Designing a minibinder against a bacterial cupin domain protein

The target is a bacterial cupin domain protein, with the sequence: MIIDFNQIEEVRIDGFKGGRGELLTRNFVDACNKIMYSILKPGASSGFHTHVCNSEIIYIVSGIATFHYDDHVETATAGQVHYCPMGHSHYMENDTTENLVYFAVVPEHH

The starting minibinder is: QLNEPLTREELLAIARPSGRREVRRAARRDRREGRRVLRAVERLVDRLAEMTWVEQQAFIIQNF

Co-folded model of the target and the binder:
């Protein structure tokens, strides 16, 4: 199947997972995966969370992401992937004045 | 089905991984507690089934 995010209605979330600011996201979700194309606005962040029975794969399309991954701080830019394996914790923030655009998958682990 | 509200069956399938884990954890302590958690998951899914697609998506990506 082909997922065309341009045909998916954008969802606006303030304070995603207890973070701050605005996330705009287009999602395709089933029992196995969350598949997302997202914009984290300037100064916005997700909240710190743990992946218990899933993981997260975040490909940066444009902008600069700051990841707080377990007890580390890491940055990623266009073409790079942040991977949060099952059992690990993270949050993402956009400390810049430009949109952070990313593609993400959250696969479920049974 | 794109942008149309998810059905109860679709929502149950999405909620099942988290829901089954919570039911099993509770049931290890007490079988009645496992049943109460299962009913709570089913009531949550019934509420989600009455929401718009946008509301469902916002809930799902934050909580499942």
């Amino acid at each position: 199947m082909i997922i065309d995010f341009n045909q998916i209605e954008e969802v606006r979330i303030d304070g995603f997972k207890g973070g701050r600011g605005e996330l705009l996201t287009r999602n395709f979700v089933d029992a196995c995966n969350k598949i997302m194309y997202s914009i984290l606005k300037p100064g916005a962040s997700s909240g710190f969370h743990t992946h218990v029975c899933n993981s997260e794969i975040i490909y940066i399309v444009s902008g600069i992401a700051t990841f707080h991954y377990d007890d580390h701080v890491e940055t990623a830019t266009a073409g790079q992937v942040h991977y949060c394996p099952m059992g690990h914790s993270h949050y993402m923030e956009n400390d810049t004045t430009e949109n952070l655009v990313y593609f993400a998958v959250v696969p479920e682990h049974h | 089905q794109l942008n149309e509200p998810l059905t109860r069956e679709e929502l149950l399938a999405i909620a099942r991984p988290s829901g089954r884990r919570e039911v099993r954890r509770a049931a290890r302590r007490d079988r009645r507690e496992g049943r109460r958690v299962l009913r709570a998951v089913e009531r949550l899914v019934d509420r989600l089934a009455e929401m718009t697609w946008v509301e469902q998506q916002a809930f799902i990506i934050q909580n499942f």

All structures and binding effects described here are computed predictions rather than measurements.

The first variant, L2→W/F64→L, outperforms the starting design in silico and becomes the parent, the design on which further mutations are made. In the binder's N-terminal loop, L2 rests against target Q7 and I8. The larger tryptophan keeps those contacts, reaches target I3 and F28, and hydrogen-bonds to Q7. Binder position 64 bonds to target K34 through its backbone with either side chain. The broader packing may explain the gain, but the two mutations are not separated.

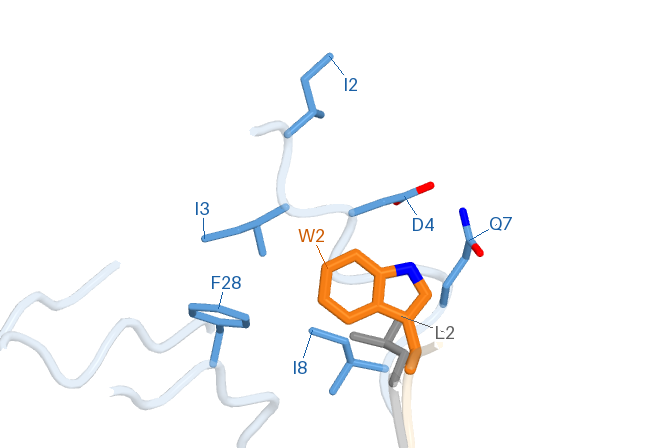
L2→W near target I3, Q7, I8 and F28, with the old side chain gray, the new one orange and target residues blue. Throughout, dashed lines are the polar contacts of just the one model drawn; the text follows the consensus of the predictions, so the two can differ.

For W53→F/I60→W, the predicted effect is strongly negative. Both positions lie in the binder's third helix, where W53 grazes target I8, E9 and N27, and I60 sits against target V29. The variant yields no reliable model of the complex, so its contacts are unknown. One possibility is that tryptophan is too bulky for the space beside V29.

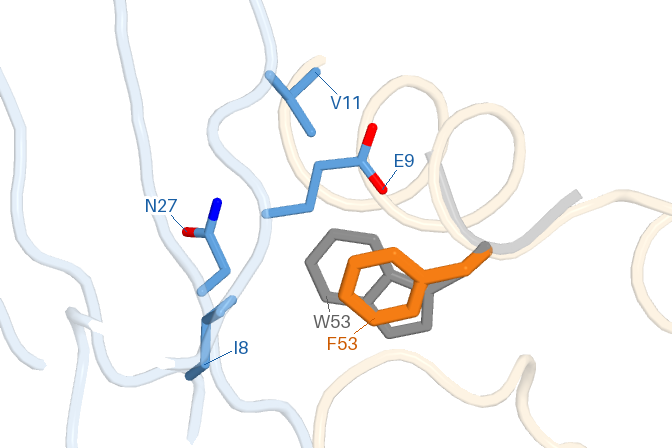
W53→F beside target I8, E9, V11 and N27.

V54→N/Q57→F underperforms the parent by a wide margin in silico. In the third helix, asparagine trades the packing of V54 against target E9 and V11 for a hydrogen bond to E9. Phenylalanine makes the opposite trade, giving up the bond from Q57 to target N27 to lie against N27 and V29. Losing nonpolar cover over target V11 is a plausible cost.

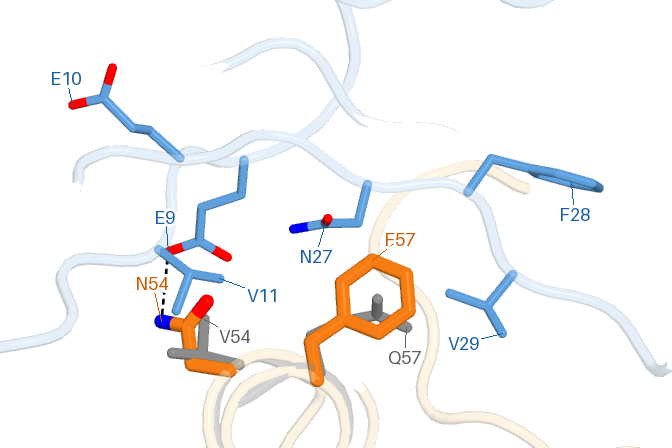
V54→N/Q57→F with target E9, V11, N27 and V29.

The variant I14→H/R21→Q/A58→F also has a large negative predicted effect. In the first helix, I14 lies against target V29 and D30. Histidine keeps V29, reaches target K34, and hydrogen-bonds to E108 and the D30 backbone, while binder F58 meets target I13. However, Q21 makes only faint contact with target C53, and binder V54 leaves target E9 and V11. The new polar bonds apparently do not repay the packing lost elsewhere.

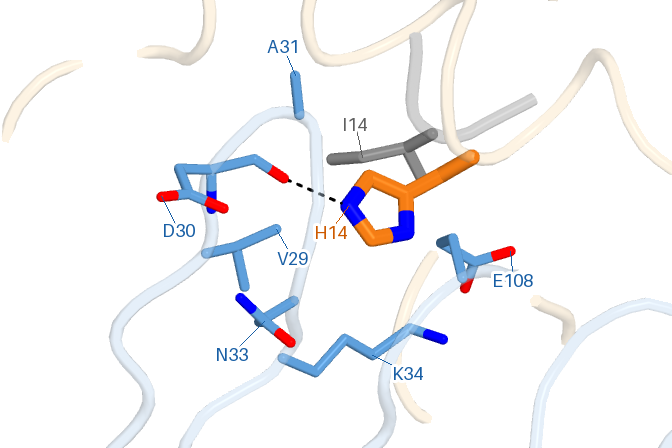
I14→H near target V29, D30, K34 and E108, with the old binder laid onto the new pose.

With P17→A/A49→V, the predicted effect is positive, and both mutations enter the parent. P17 only skims target A31 and E108, whereas alanine settles against A31. Binder R20 gains a hydrogen bond to target H110, although binder Q57 loses its bond to target N27. Proline lacks the backbone NH that a helix uses, so removing it may let the first helix sit better. Binder position 49 has no steady target contact, but could contribute through the fold.

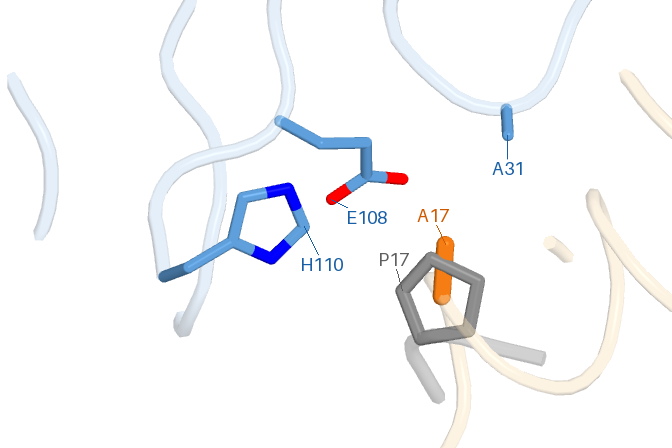
P17→A beside target A31, E108 and H110.

W2→L/A17→P restores two starting residues and underperforms in silico. Leucine gives up tryptophan's packing and hydrogen bond, leaving only light contact with target Q7 and I8. Proline loosens the contact with target A31, and the bond from binder R20 to target H110 disappears. At least one of the replaced residues seems useful in this parent, though the variant cannot say which.

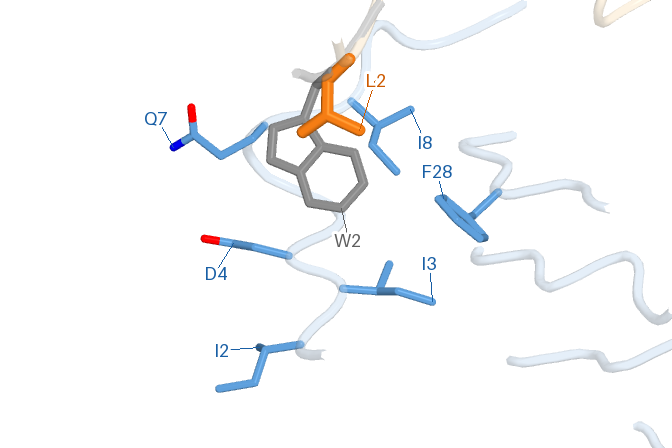
W2→L near target I3, Q7, I8 and F28.

The predicted effect of E33→A/V45→A is about neutral, and the parent is kept. Both positions belong to the binder's second helix, and neither contacts the target steadily before or after mutation. The bond from binder R20 to target H110 is lost here too, which suggests that it matters little by itself.

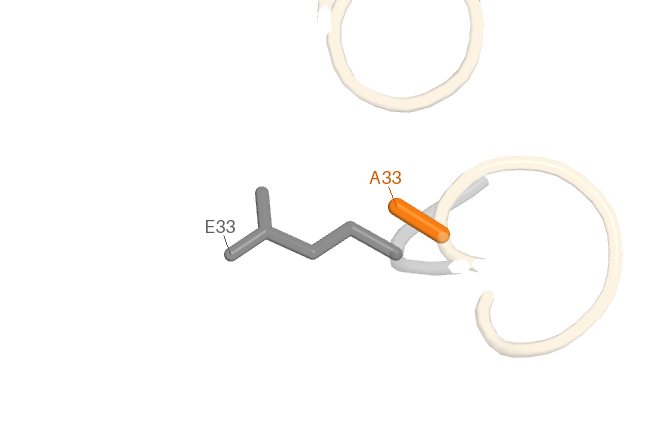
E33→A on the binder, with no target residue close enough to be drawn.

A58→L/I61→L heavily underperforms in silico. In the parent's third helix, I61 nestles against target I13, F16 and N27, while A58 just brushes target V11 and I13. No dependable binding arrangement emerges for the variant. Extra bulk at 58, altered branching at 61, or both may spoil the fit to this largely hydrophobic patch.

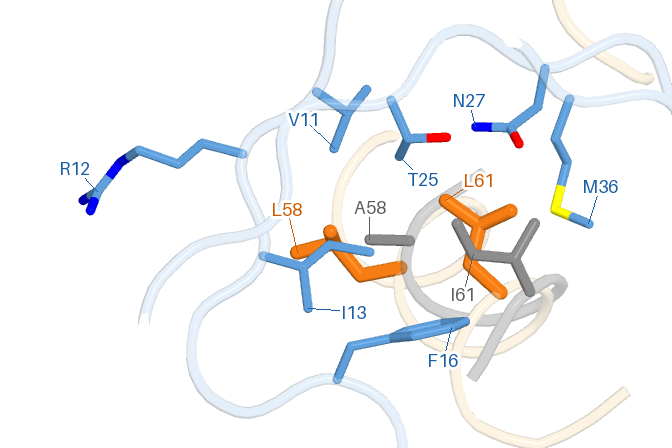
A58→L/I61→L with target V11, I13, F16, N27 and M36.

For I61→Y/Q62→Y, the predicted effect is strongly negative. Y61 keeps target I13 and F16 and extends to L23, T25 and M36, but loses N27. Binder Q62 lies against both I13 and F16, whereas Y62 retains only I13. Touching more residues need not mean fitting better, and adjacent aromatic rings may be too much for this surface.

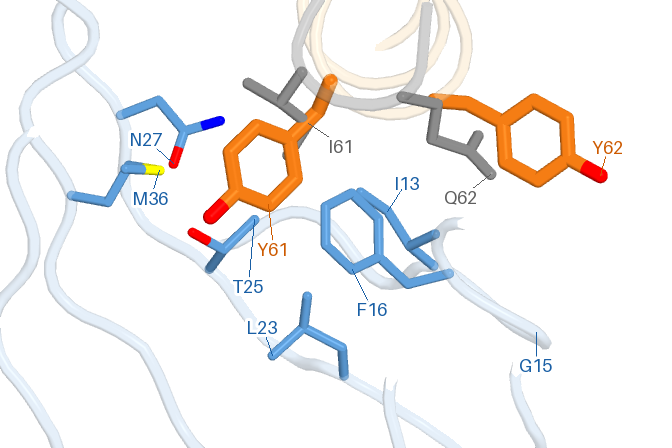
I61→Y/Q62→Y among target I13, F16, L23, T25 and M36.

The triple mutation W53→S/V54→K/Q57→I outperforms the parent in silico and is carried forward. Serine replaces a loosely placed tryptophan and hydrogen-bonds to target E9. Lysine preserves valine's packing against target E9 and V11 while bringing a positive charge near the glutamate. Isoleucine fits against target V11, N27 and V29, which glutamine hardly reaches. Unlike the earlier N54/F57 pair, this combination keeps V11 covered, which may explain the difference, although no single mutation can take the credit.

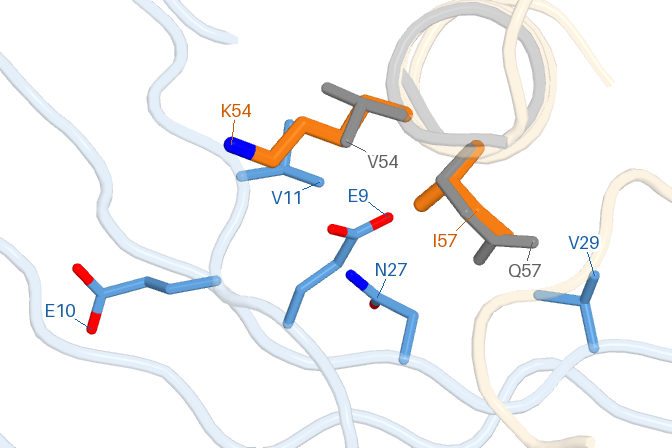
V54→K/Q57→I beside target E9, V11, N27 and V29.

In silico, L6→S/I61→V underperforms severely. Binder L6, a loop residue in marginal contact with target V29, becomes a serine that bonds to the V29 backbone. The shorter V61 keeps target F16 and N27, adds M36 and a backbone bond to K17, but loses I13. The binder shifts as a whole, and its W2 leaves target I2, I3 and I8. Either mutation could cause this displacement, which is a likely source of the penalty.

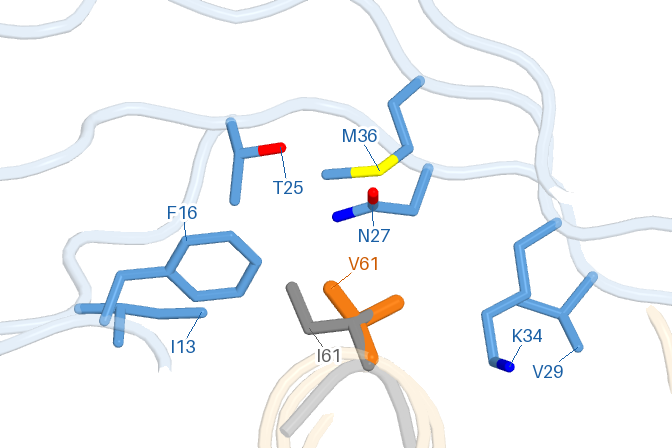
I61→V near target I13, F16, N27 and M36.

N3→L/L6→M has a negative predicted effect. Binder N3 hydrogen-bonds to the backbone of target Q7 and E9, and leucine, with no polar side-chain group, keeps only the packing against E9. M6 touches target V29 as lightly as L6 does. Binder W2 also loses target I2, I3 and F28, suggesting that the asparagine bonds help hold the loop in place.

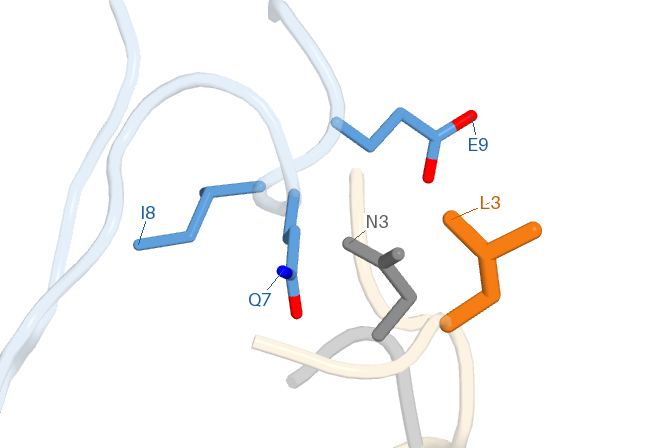
N3→L alongside target Q7, I8 and E9.

Next, A17→L/R21→Q/L64→F underperforms in silico. L17 retains target A31 and adds H110, while F64 preserves the backbone bond to target K34. In the first helix, the long R21 side chain spans target V52 and C53, but glutamine reaches only C53. That shorter reach may matter, although the contacts do not clearly explain the result.

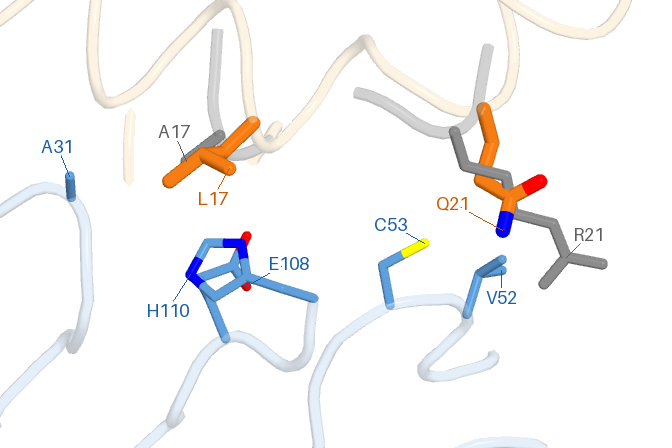
A17→L/R21→Q with target A31, V52, C53 and H110.

The predicted effect of I14→V/K54→R is large and negative. In the parent, I14 meets target V29 and D30, and K54 meets target E9 and V11. The variant cannot be placed on the target with confidence, so the cause stays open. Mutations that conserve hydrophobicity or charge still change shape, and cannot be assumed harmless.

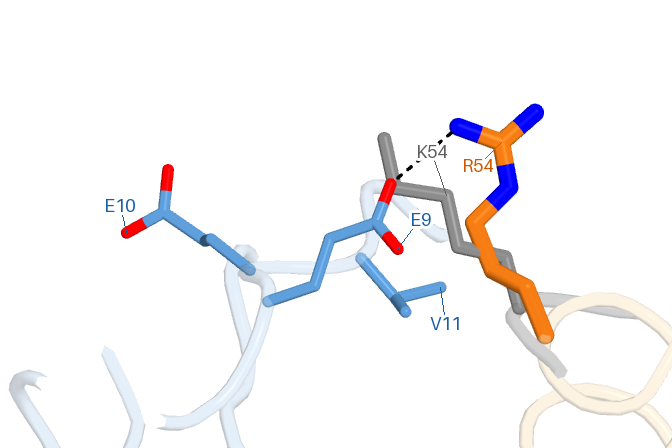
K54→R beside target E9, E10 and V11.

N3→L/S53→Y/L64→V greatly underperforms the parent in silico. L3 lies against target I8 without asparagine's bonds to the target backbone. Y53 bonds to the backbone of target N27 instead of to E9, and V64 loses the backbone bond to target K34. As in the other L3 variant, binder W2 leaves target I2, I3 and F28. Removing several polar anchors together probably accounts for the size of the drop.

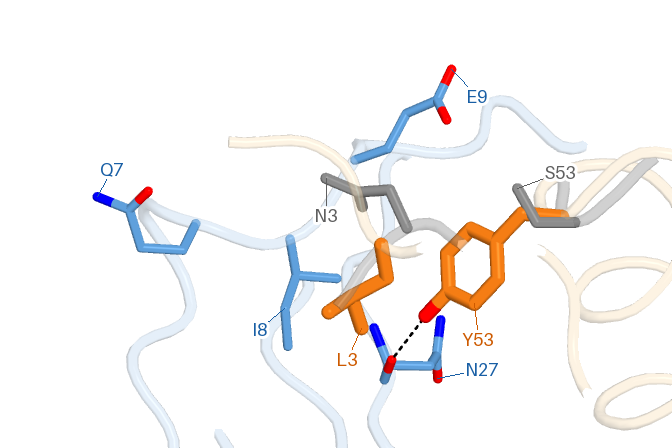
N3→L/S53→Y near target Q7, I8, E9 and N27.

With A17→R/K54→D, the predicted effect is negative. Arginine extends alanine's contact with target A31, bonding to its backbone and reaching target E108 and H110. Aspartate still touches target V11, but puts a negative charge close to target E9, and binder S53 loses its bond to that glutamate. Repulsion at this site plausibly outweighs anything the arginine adds.

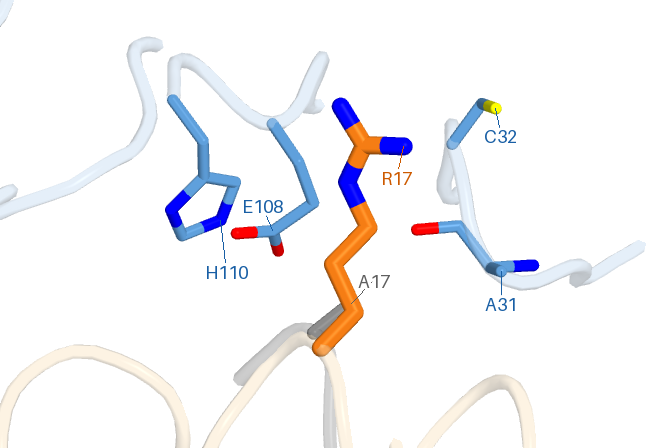
A17→R with target A31, C32, E108 and H110.

W2→P/V41→I outperforms the parent in silico and replaces it. W2 covers target M1, I2, I3, Q7, I8 and F28 and bonds to Q7, whereas proline only grazes Q7 and I8. Binder N3 regains contact with target I8, and position 41, in the second helix, has no steady target contact either way. The contacts do not explain the gain. Proline might stiffen the loop, or isoleucine might improve the binder's internal packing, but the broad tryptophan contact is evidently dispensable here.

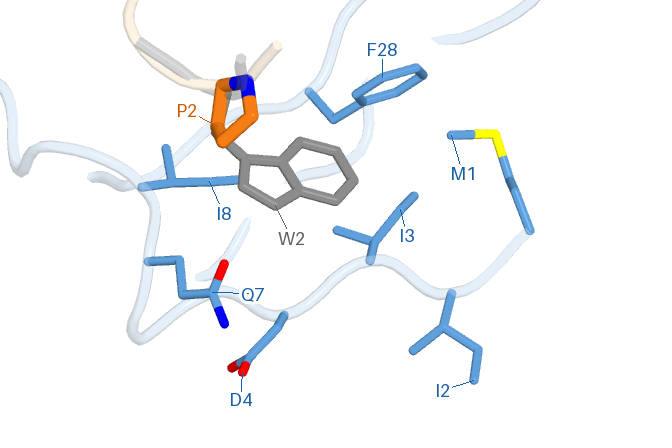
W2→P near target M1, I2, I3, Q7, I8 and F28.

For I14→L/V49→Y/Q62→T, the predicted effect is strongly negative. L14 keeps the contacts of I14 with target V29 and D30, and binder position 49 still has no steady target partner. The short T62 barely reaches target I13 and F16, which glutamine covers, and binder R21 loses target V52. Weaker packing at 62 is a reasonable suspect, though the altered shape at 14 or a bulky tyrosine in the fold could also contribute.

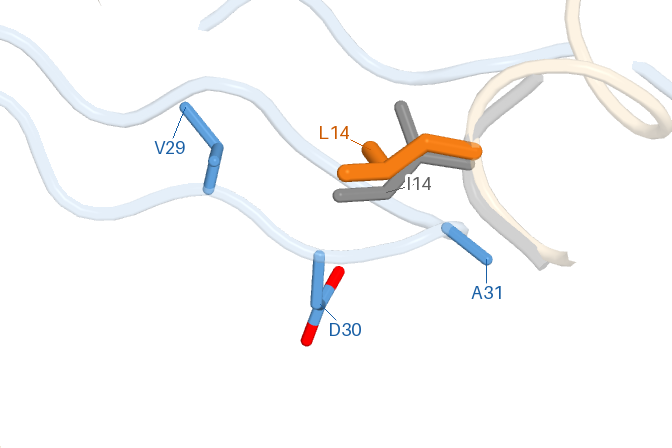
I14→L beside target V29, D30 and A31.

I14→M/I61→F/L64→S underperforms by a large margin in silico. M14 adds target A31 to V29 and D30. F61, like the earlier tyrosine, keeps target I13 and F16 and gains T25 and M36 at the expense of N27. S64 still touches target K34, but its backbone bond moves to target K17. Binder A17, R21 and S53 lose their respective contacts with target A31, V52 and E9, suggesting that accommodating these mutations disturbs the wider interface.

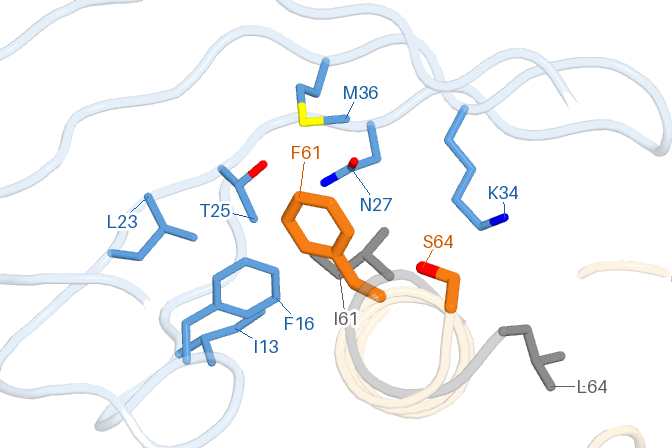
I61→F/L64→S among target I13, F16, T25, N27, K34 and M36.

The best design overall is the W2→P/V41→I variant, which differs from the start by L2→P/P17→A/V41→I/A49→V/W53→S/V54→K/Q57→I/F64→L. It far outperforms the starting design in silico, and its interface is predicted with confidence.

Its sequence is: QPNEPLTREELLAIARASGRREVRRAARRDRREGRRVLRAIERLVDRLVEMTSKEQIAFIIQNL

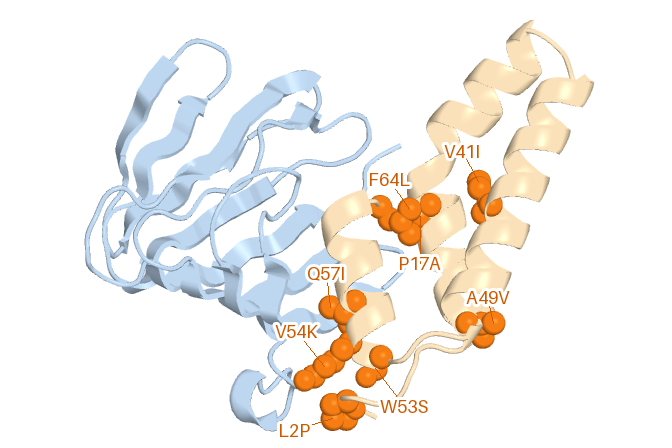
The whole final complex, with the target pale blue, the binder pale orange and side chains that differ from the start as orange spheres.

Against this target, the predictions favor a third helix that lays medium-sized aliphatic side chains across target V11, I13, F16, N27 and V29. Binder I57, I60 and I61 do this, with Q62 adding cover over I13 and F16. On the first helix, they favor I14 against target V29 and D30, a small alanine at 17 against target A31, and the long R21 against target V52 and C53. Every variant that replaces binder I14 or I61 is predicted to be far worse, although each carries other mutations too.

Around target E9, the predictions favor polar complements: binder N3 bonding to the Q7 and E9 backbone, a small hydrogen-bonding serine at 53, and a lysine at 54 that offers opposite charge while covering target V11. Binder L64 supplies a backbone bond to target K34, and position 2 need not be large. The changes to avoid, all inferred from combined mutations, are an acidic residue at 54, loss of the hydrogen bonds at 3, aromatic rings at 60 to 62, and larger side chains at 58. Extra contacts at one site tend not to help in these models when they come at the cost of established contacts at another.